User: What is the target, and where does the binder sit?

Reply: It is a bacterial methylated-DNA--protein-cysteine methyltransferase, a DNA repair protein. The site spans strands near its N-terminus, a long loop and a neighboring helix.

User: Here are the sequences of the target and an 84-residue helical minibinder.

Target: MPTAYYQSPIGLIRITATSSYIEEVHFCREDEHLELPAAGEYSPLLQNCTEQLIEYFQGVRRQFELPVHQEGTSFQQSVWSELCGIAYGKTISYTELARKLGDPKSIRAAASTNGRNRIAIIVPCHRVIGAKGDLVGYAGGLSRKRWLLQHEQKIAWGVQTLF

Starting binder: MTREEVFRLMLRLISKVYRLMHERFGGLSPSEERYFNKKFRDFIAWLHSTPGKLSDEEIIEALFKFMAELIEEFAEIAAERRRR

Co-folded model of the target and the binder:
């Protein structure tokens, strides 16, 4: 699988793509098995994704322009699509997410799908928080979720938030 | 050590040193970040071009040389910050 690595300010990121789509943006764990890049598979898509992530962490990119796809049910696809509508520097609650999906009873399924997001940052699952402002969970760990939210708030509004 | 093990060691070590720069030495300036991001990206791109062209030993040597170069550059930045 075509793979690139990017050393971000908050940890090593693995980027995985097909010829057509970014499929994974993943914060690597310390004990994670890491593969050497394969021959002839460092595509323009992987390079572009890496560059856009660099710009995001530098604070000069607020929106991503990349083809992304991850496997999931039609419900899961609707959740991840809705996440992409959450503006840079803003958050919504899990309750608000379920409401936007048209089914308030789906809050647990929507929260689970949010946590199963394989494409960190670009599909902004970090922008969904608890109704009381608590972070609740994040696949990359709560310290990274807090960092991402604070980073976006600082750039968007110029001051440190409650996070 | 296999080339995969050295690669993993390189990524872990660079990540730890980069975190230390952020935690103890004020991080990198925007221009320093651009330089190191480009350098790391170019090295990863170069690694993609090596299968079938370089031996495992040559790849391992390149990995150690890249680690040493980056750590020296981080150390130089840290030394400048301590002078203030």
């Amino acid at each position: 699988m075509p793979t690139a690595y990017y050393q971000s300010p908050i940890g090593l990121i693995r980027i995985t793509a097909t010829s057509s789509y970014i499929e994974e943006v993943h914060f690597c764990r310390e004990d994670e098995h890491l593969e050497l890049p394969a021959a002839g598979e460092y595509s323009p898509l992987l390079q572009n994704c890496t560059e856009q992530l660099i710009e995001y962490f530098q604070g000069v990119r607020r929106q991503f322009e990349l083809p992304v796809h991850q496997e999931g049910t039609s419900f899961q696809q609707s959740v991840w699509s809705e996440l992409c509508g959450i503006a840079y520097g803003k958050t919504i609650s899990y309750t608000e997410l379920a409401r936007k999906l048209g089914d308030p009873k789906s809050i647990r399924a929507a929260a689970s799908t949010n946590g199963r997001n394989r494409i960190a940052i670009i599909v902004p699952c970090h922008r969904v928080i608890g109704a009381k402002g608590d972070l609740v969970g994040y696949a990359g760990g709560l310290s990274r979720k807090r960092w991402l939210l604070q980073h976006e708030q600082k750039i968007a509004w110029g001051v440190q938030t409650l996070f | 050590m296999t080339r995969e093990e050295v690669f993993r060691l390189m990524l872990r070590l660079i990540s730890k040193v980069y975190r230390l720069m952020h935690e103890r030495f004020g991080g990198l300036s925007p221009s320093e970040e651009r330089y190191f991001n480009k350098k790391f990206r170019d090295f990863i791109a170069w690694l993609h071009s090596t299968p079938g062209k370089l031996s495992d030993e040559e790849i391992i040597e390149a990995l150690f040389k890249f680690m040493a170069e980056l750590i020296e550059e981080f150390a130089e930045i840290a030394a400048e910050r301590r002078r203030r």

How should I read the results?

Reply: All structures and binding effects here are computed, and would need experiments to confirm them. Each candidate carries one binder mutation and is compared with the baseline, the best design so far.

User: What does Tyr18 to Leu do in the first helix?

Reply: It ranks far lower. Tyr18 rests against the target's Ser8 and Pro9, whereas with leucine the binder cannot be placed reliably. A branched side chain may be a poor substitute for the flat ring.

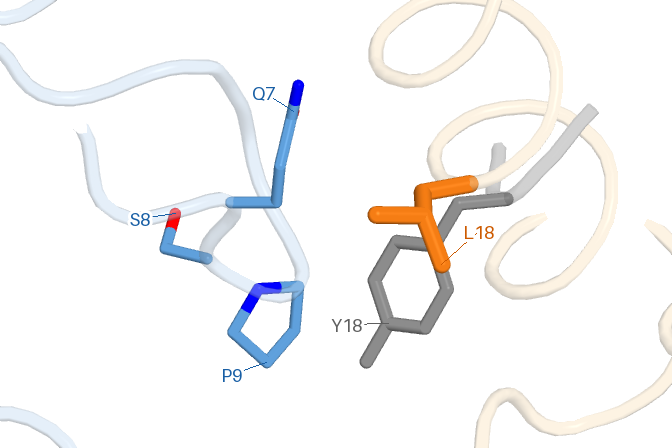
Tyr18 to Leu near target Gln7, Ser8 and Pro9, with the old side chain gray, the new one orange and target residues blue. Each close-up shows one of several predicted models, with close polar atoms joined by dashes; some don't hold up in repeat predictions, and the text doesn't count them.

User: And Tyr18 to Phe?

Reply: This is predicted to stabilize the complex, and it becomes the baseline. The ring moves from target Ser8 and Pro9 to Gln7, while binder Leu28 gains a backbone hydrogen bond to target Gln58. The position seems to want the ring without needing the hydroxyl.

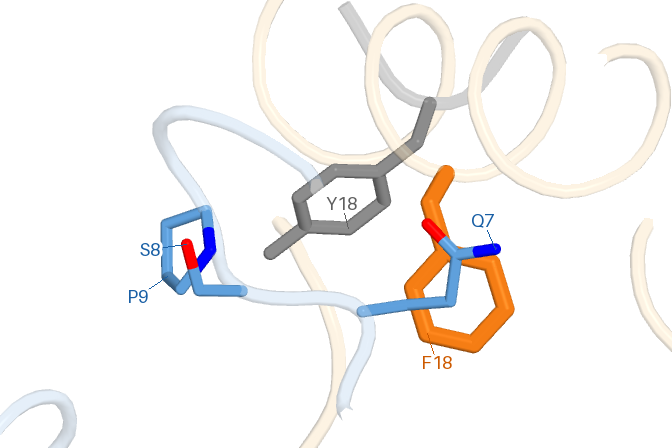
Tyr18 to Phe beside target Gln7, Ser8 and Pro9.

User: What about Pro30 to Lys in the second helix?

Reply: The candidate ranks much lower. Proline lies against target Gln58; lysine hydrogen-bonds to that residue's backbone instead, and the binder shifts. Nonpolar contact may be worth more here than the new bond.

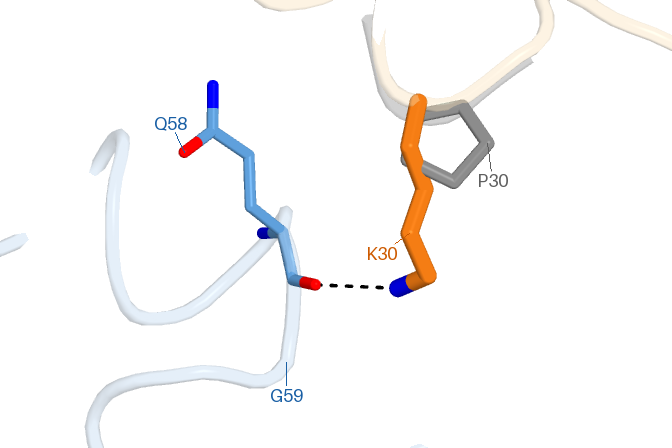
Pro30 to Lys near target Gln58 and Gly59, with the old binder overlaid on the new pose.

User: How does His48 to Lys fare?

Reply: It ranks higher and is carried forward. Histidine contacts the target loop at Leu36, Ala38 and Ala39, with hydrogen bonds to the backbone of Pro37 and Ala39. Lysine gives up those bonds and lies along Leu36, Pro37 and Ala38. Its flexible chain may fit the loop better, and binder Phe40 and Ile44 also gain contacts.

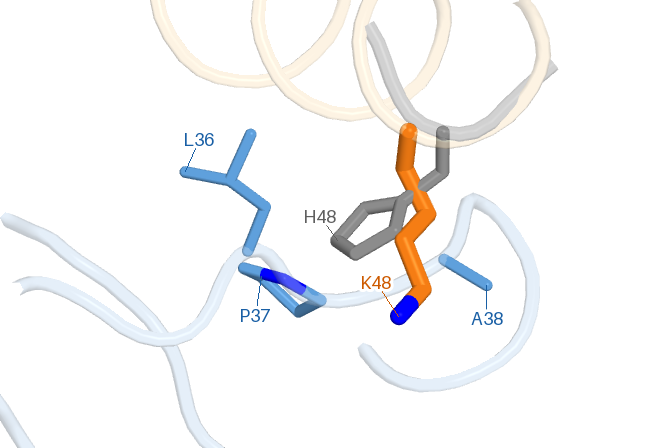
His48 to Lys beside target Leu36, Pro37 and Ala38, with the old binder overlaid on the new pose.

User: What happens with Arg12 to Ile?

Reply: It is predicted to destabilize the complex greatly, leaving no dependable pose. Arg12 only grazes target Glu30, so direct contact explains little. Its positive charge may matter near that acidic loop.

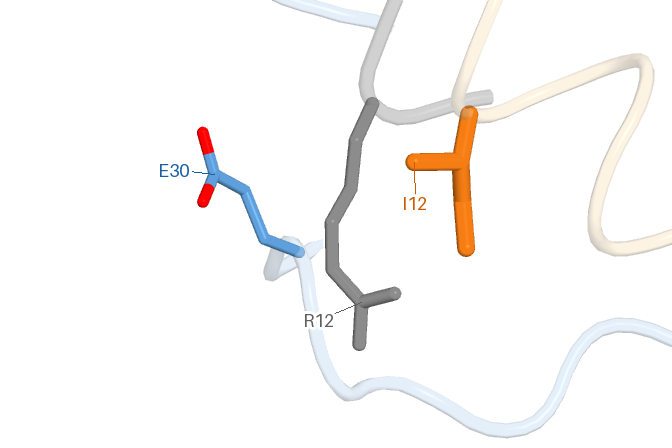
Arg12 to Ile near target Glu30.

User: And Phe18 to His?

Reply: Histidine ranks far lower. It trades phenylalanine's packing on target Gln7 for contact with Ser8 and Pro9 and hydrogen bonds to the Gln7 and Ser8 backbone. Meanwhile, binder Arg34 loses its salt bridge to target Glu51. Taken with leucine and tyrosine, this suggests a preference for a six-membered aromatic ring.

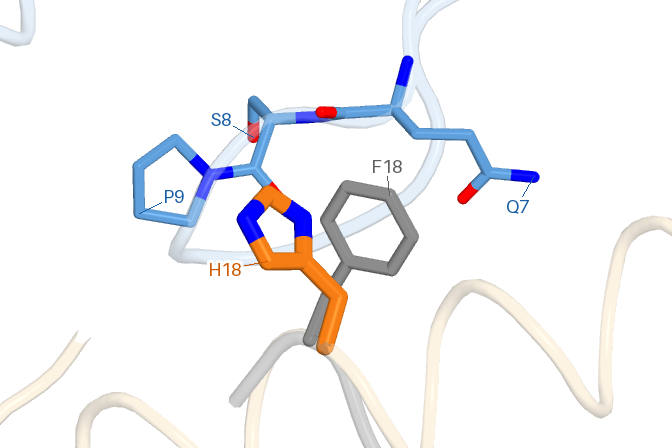
Phe18 to His beside target Gln7, Ser8 and Pro9.

User: What does Glu33 to Phe do in the second helix?

Reply: The prediction is a strongly destabilized complex. Glutamate leans on target Ile54, but with phenylalanine no trustworthy arrangement emerges. The ring may be too bulky or too nonpolar for this spot.

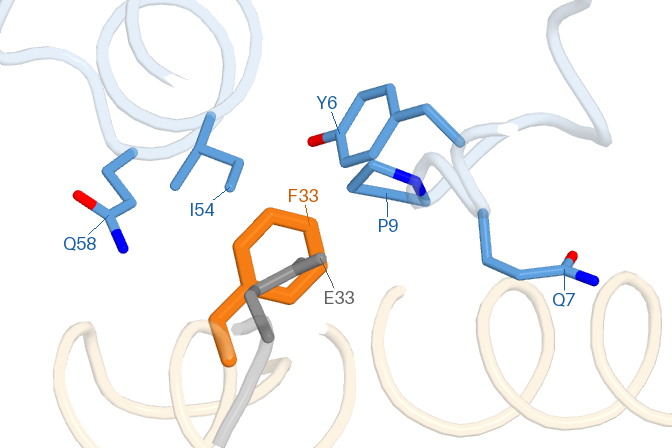
Glu33 to Phe near target Tyr6, Gln7, Pro9, Ile54 and Gln58.

User: And Glu33 to Asp?

Reply: Aspartate ranks higher and joins Phe18 and Lys48 in the baseline. It keeps the contact with target Ile54, adds packing against Tyr6, and hydrogen-bonds to Tyr6 and Gln58. Being one carbon shorter apparently puts the carboxylate where both can reach it.

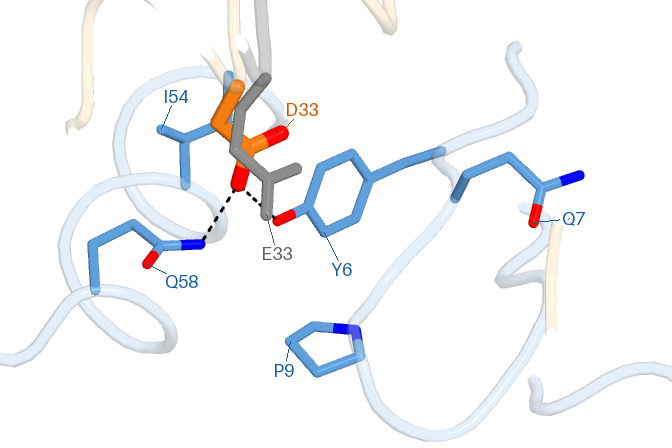
Glu33 to Asp near target Tyr6, Gln7, Pro9, Ile54 and Gln58.

User: How about Arg41 to His?

Reply: This candidate falls far lower in rank. Both residues pack against and hydrogen-bond to target Tyr42, and histidine adds a bond to the Tyr5 backbone. Those local contacts don't explain the drop, though binder Arg8 and His22 lose contacts elsewhere.

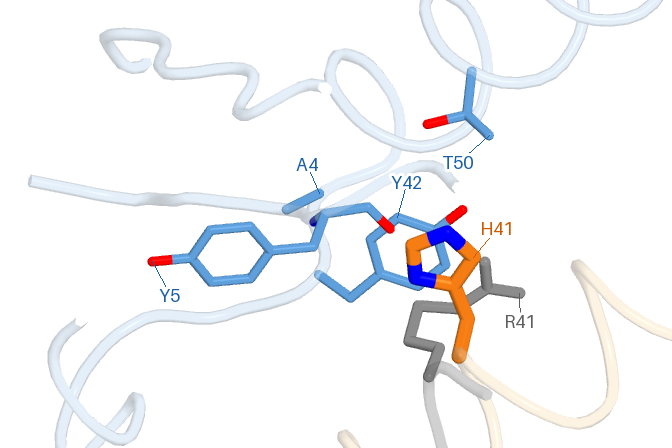
Arg41 to His near target Ala4, Tyr5, Tyr42 and Thr50.

User: What comes of Ile44 to Ala?

Reply: It is predicted to destabilize the complex substantially. Isoleucine sits against target Leu36 and Pro37, which alanine hardly reaches. That nonpolar patch probably needs a larger side chain to cover it.

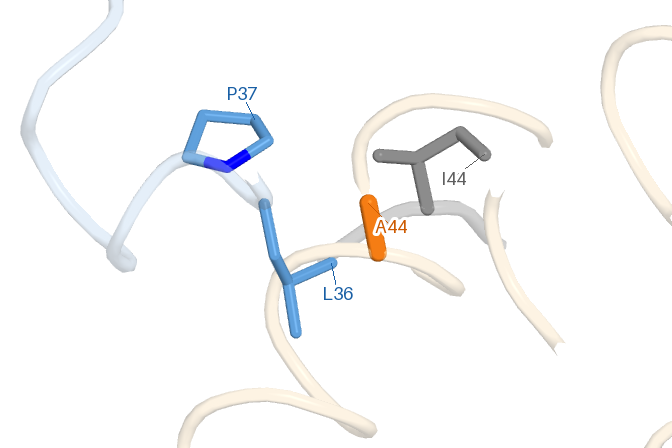
Ile44 to Ala beside target Leu36 and Pro37.

User: And Asn37 to Gln?

Reply: The ranking is essentially unchanged, so the baseline stays. Glutamine preserves the packing on target Tyr6 and Gln7 and the hydrogen bond to the Gln7 backbone. It also reaches Ile54, but binder Asp33 loses hold of Tyr6, which may offset that gain.

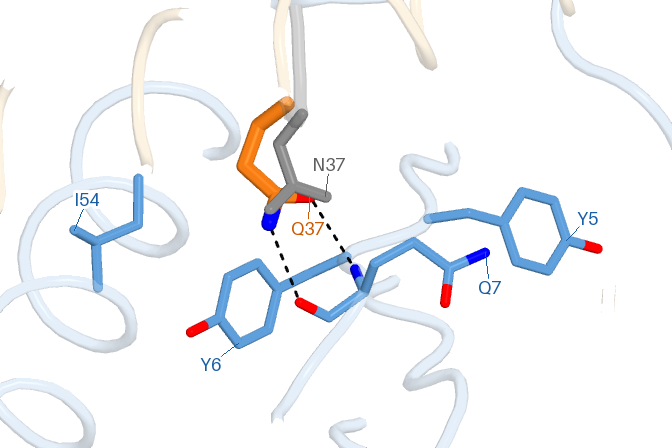
Asn37 to Gln near target Tyr5, Tyr6, Gln7 and Ile54.

User: What about Arg34 to Tyr?

Reply: Tyrosine ranks much lower. It still touches Ile54 on the target helix, but replaces arginine's salt bridge to Glu51 with a hydrogen bond to Glu55. A neutral hydroxyl is probably a poor exchange for a positive charge beside two glutamates.

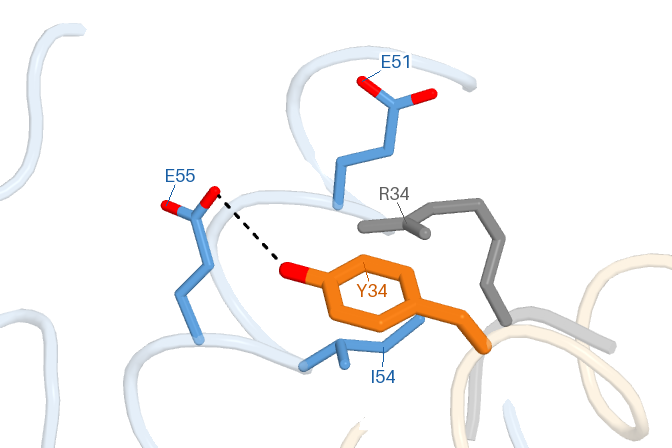
Arg34 to Tyr beside target Glu51, Ile54 and Glu55.

User: How does Phe40 to Tyr turn out?

Reply: A large destabilization of the complex is predicted. Either ring packs against target Gln7 and Leu12, and the hydroxyl adds a hydrogen bond to Gln7. However, binder Ile14 loses Gln7, and binder Arg19 comes close to the like-charged target Arg144. Accommodating the hydroxyl may disturb the wider fit.

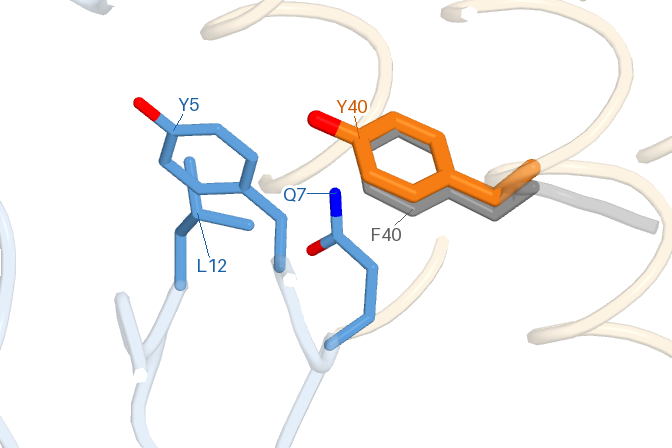
Phe40 to Tyr near target Tyr5, Gln7 and Leu12.

User: And Lys48 to Leu?

Reply: It ranks far below the baseline. Lysine's contacts with target Leu36, Pro37 and Ala38 give way to contact with Ala39, and the binder moves. Since histidine and lysine both do better, this loop may prefer a side chain with a polar end.

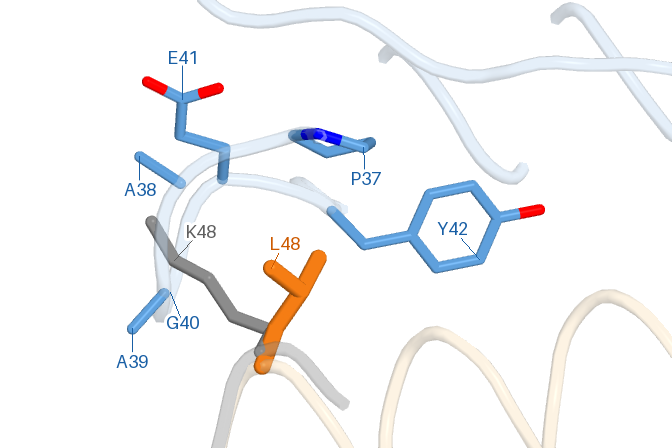
Lys48 to Leu along target Pro37 through Tyr42, with the old binder overlaid on the new pose.

User: What does Asn37 to Phe do?

Reply: It is predicted to destabilize the complex markedly. The ring contacts target Ala4, Tyr6 and Thr50, but cannot make the hydrogen bond to the Gln7 backbone. Asparagine and glutamine both make it, which suggests that the strand wants an amide partner.

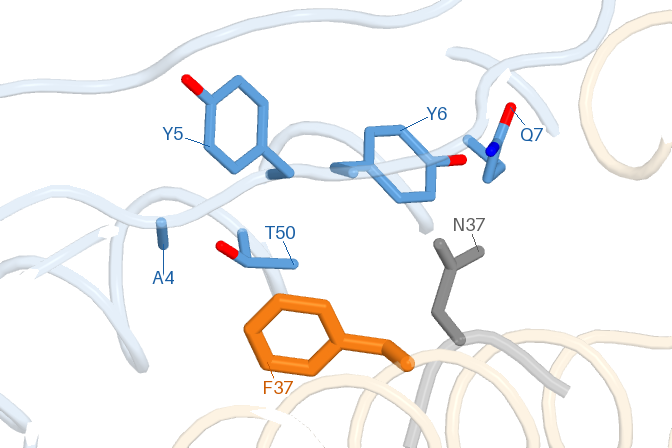
Asn37 to Phe near target Ala4, Tyr5, Tyr6, Gln7 and Thr50.

User: What about Arg8 to Ser in the first helix?

Reply: Serine ranks much lower. Arginine hydrogen-bonds to the target backbone at Glu30 and Glu32, whereas serine just brushes Glu32 and Leu34. It seems too short to hold that loop.

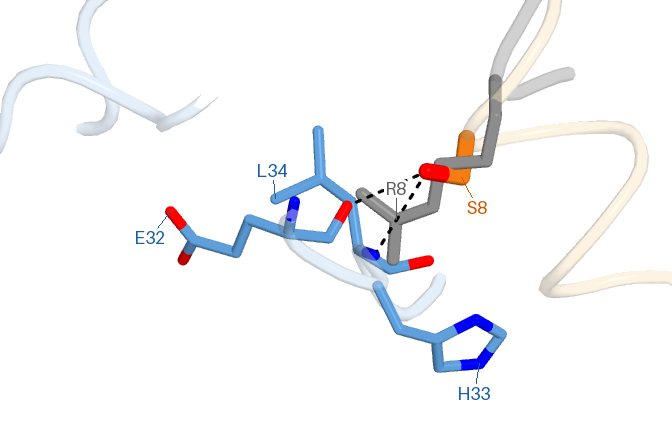
Arg8 to Ser near target Glu32, His33 and Leu34.

User: And Pro30 to Met?

Reply: The candidate ranks about level, and proline is kept. Methionine extends the contact from target Gln58 to Ile54 and Glu55, but binder Asp33 loses both hydrogen bonds. These effects may cancel, and the position seems to tolerate a nonpolar chain better than lysine.

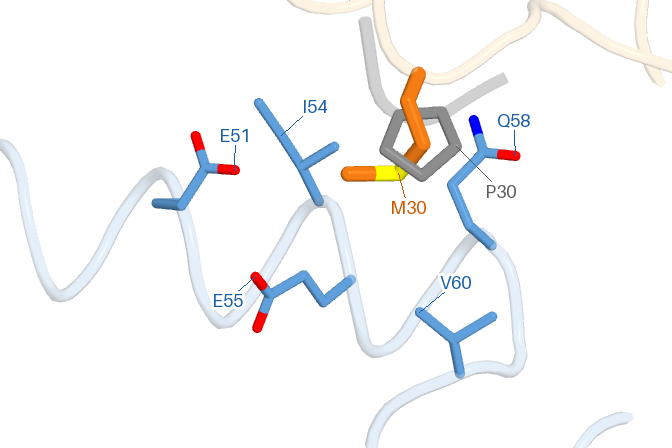
Pro30 to Met near target Glu51, Ile54, Glu55, Gln58 and Val60.

User: How does Arg8 to Asn fare?

Reply: It ranks far lower. Asparagine touches target Leu34 and hydrogen-bonds to its backbone, but the bonds to Glu30 and Glu32 are gone. As with serine, arginine's reach and charge appear hard to replace.

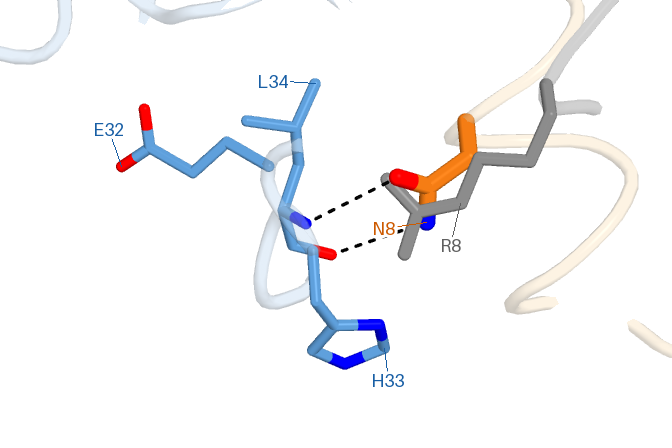
Arg8 to Asn near target Glu32, His33 and Leu34.

User: Which design is best overall?

Reply: The one combining Tyr18 to Phe, His48 to Lys and Glu33 to Asp. It ranks far higher than the starting binder, and its interface is predicted with confidence.

Final binder: MTREEVFRLMLRLISKVFRLMHERFGGLSPSEDRYFNKKFRDFIAWLKSTPGKLSDEEIIEALFKFMAELIEEFAEIAAERRRR

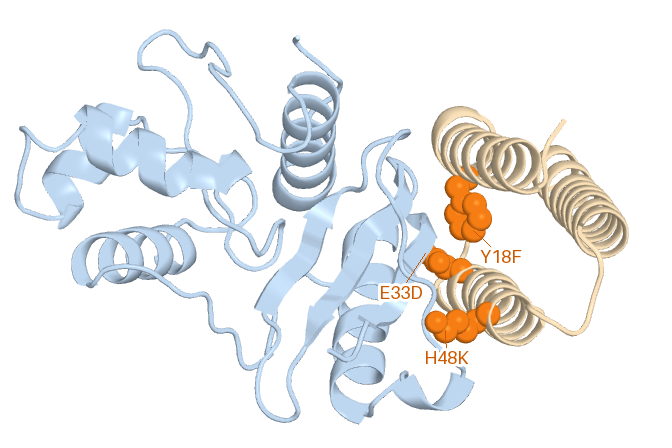
The whole final complex, with the target pale blue, the binder pale orange and side chains that differ from the start as orange spheres.

User: So what does this target want from a binder?

Reply: Against the target's strands, the predictions favor phenylalanine at binder positions 18 and 40, and an amide at 37 to meet the Gln7 backbone. Toward the target helix, they favor a short acid at 33 linking Tyr6 and Gln58, arginine at 34 pairing with Glu51, and proline or methionine at 30.

Along the target's long loop, they favor binder arginines at 8 and 12 near Glu30, and at 41 against Tyr42. Isoleucine at 44 covers target Leu36 and Pro37, with lysine at 48 alongside.

The predictions argue against replacing those arginines, shrinking position 44, or putting phenylalanine at 33 or 37. They also disfavor leucine at 18 or 48 and lysine at 30. Extra hydrogen bonds deserve caution, since those made by histidine at 18 or 41 and tyrosine at 40 all come with lost contacts elsewhere and much lower rankings.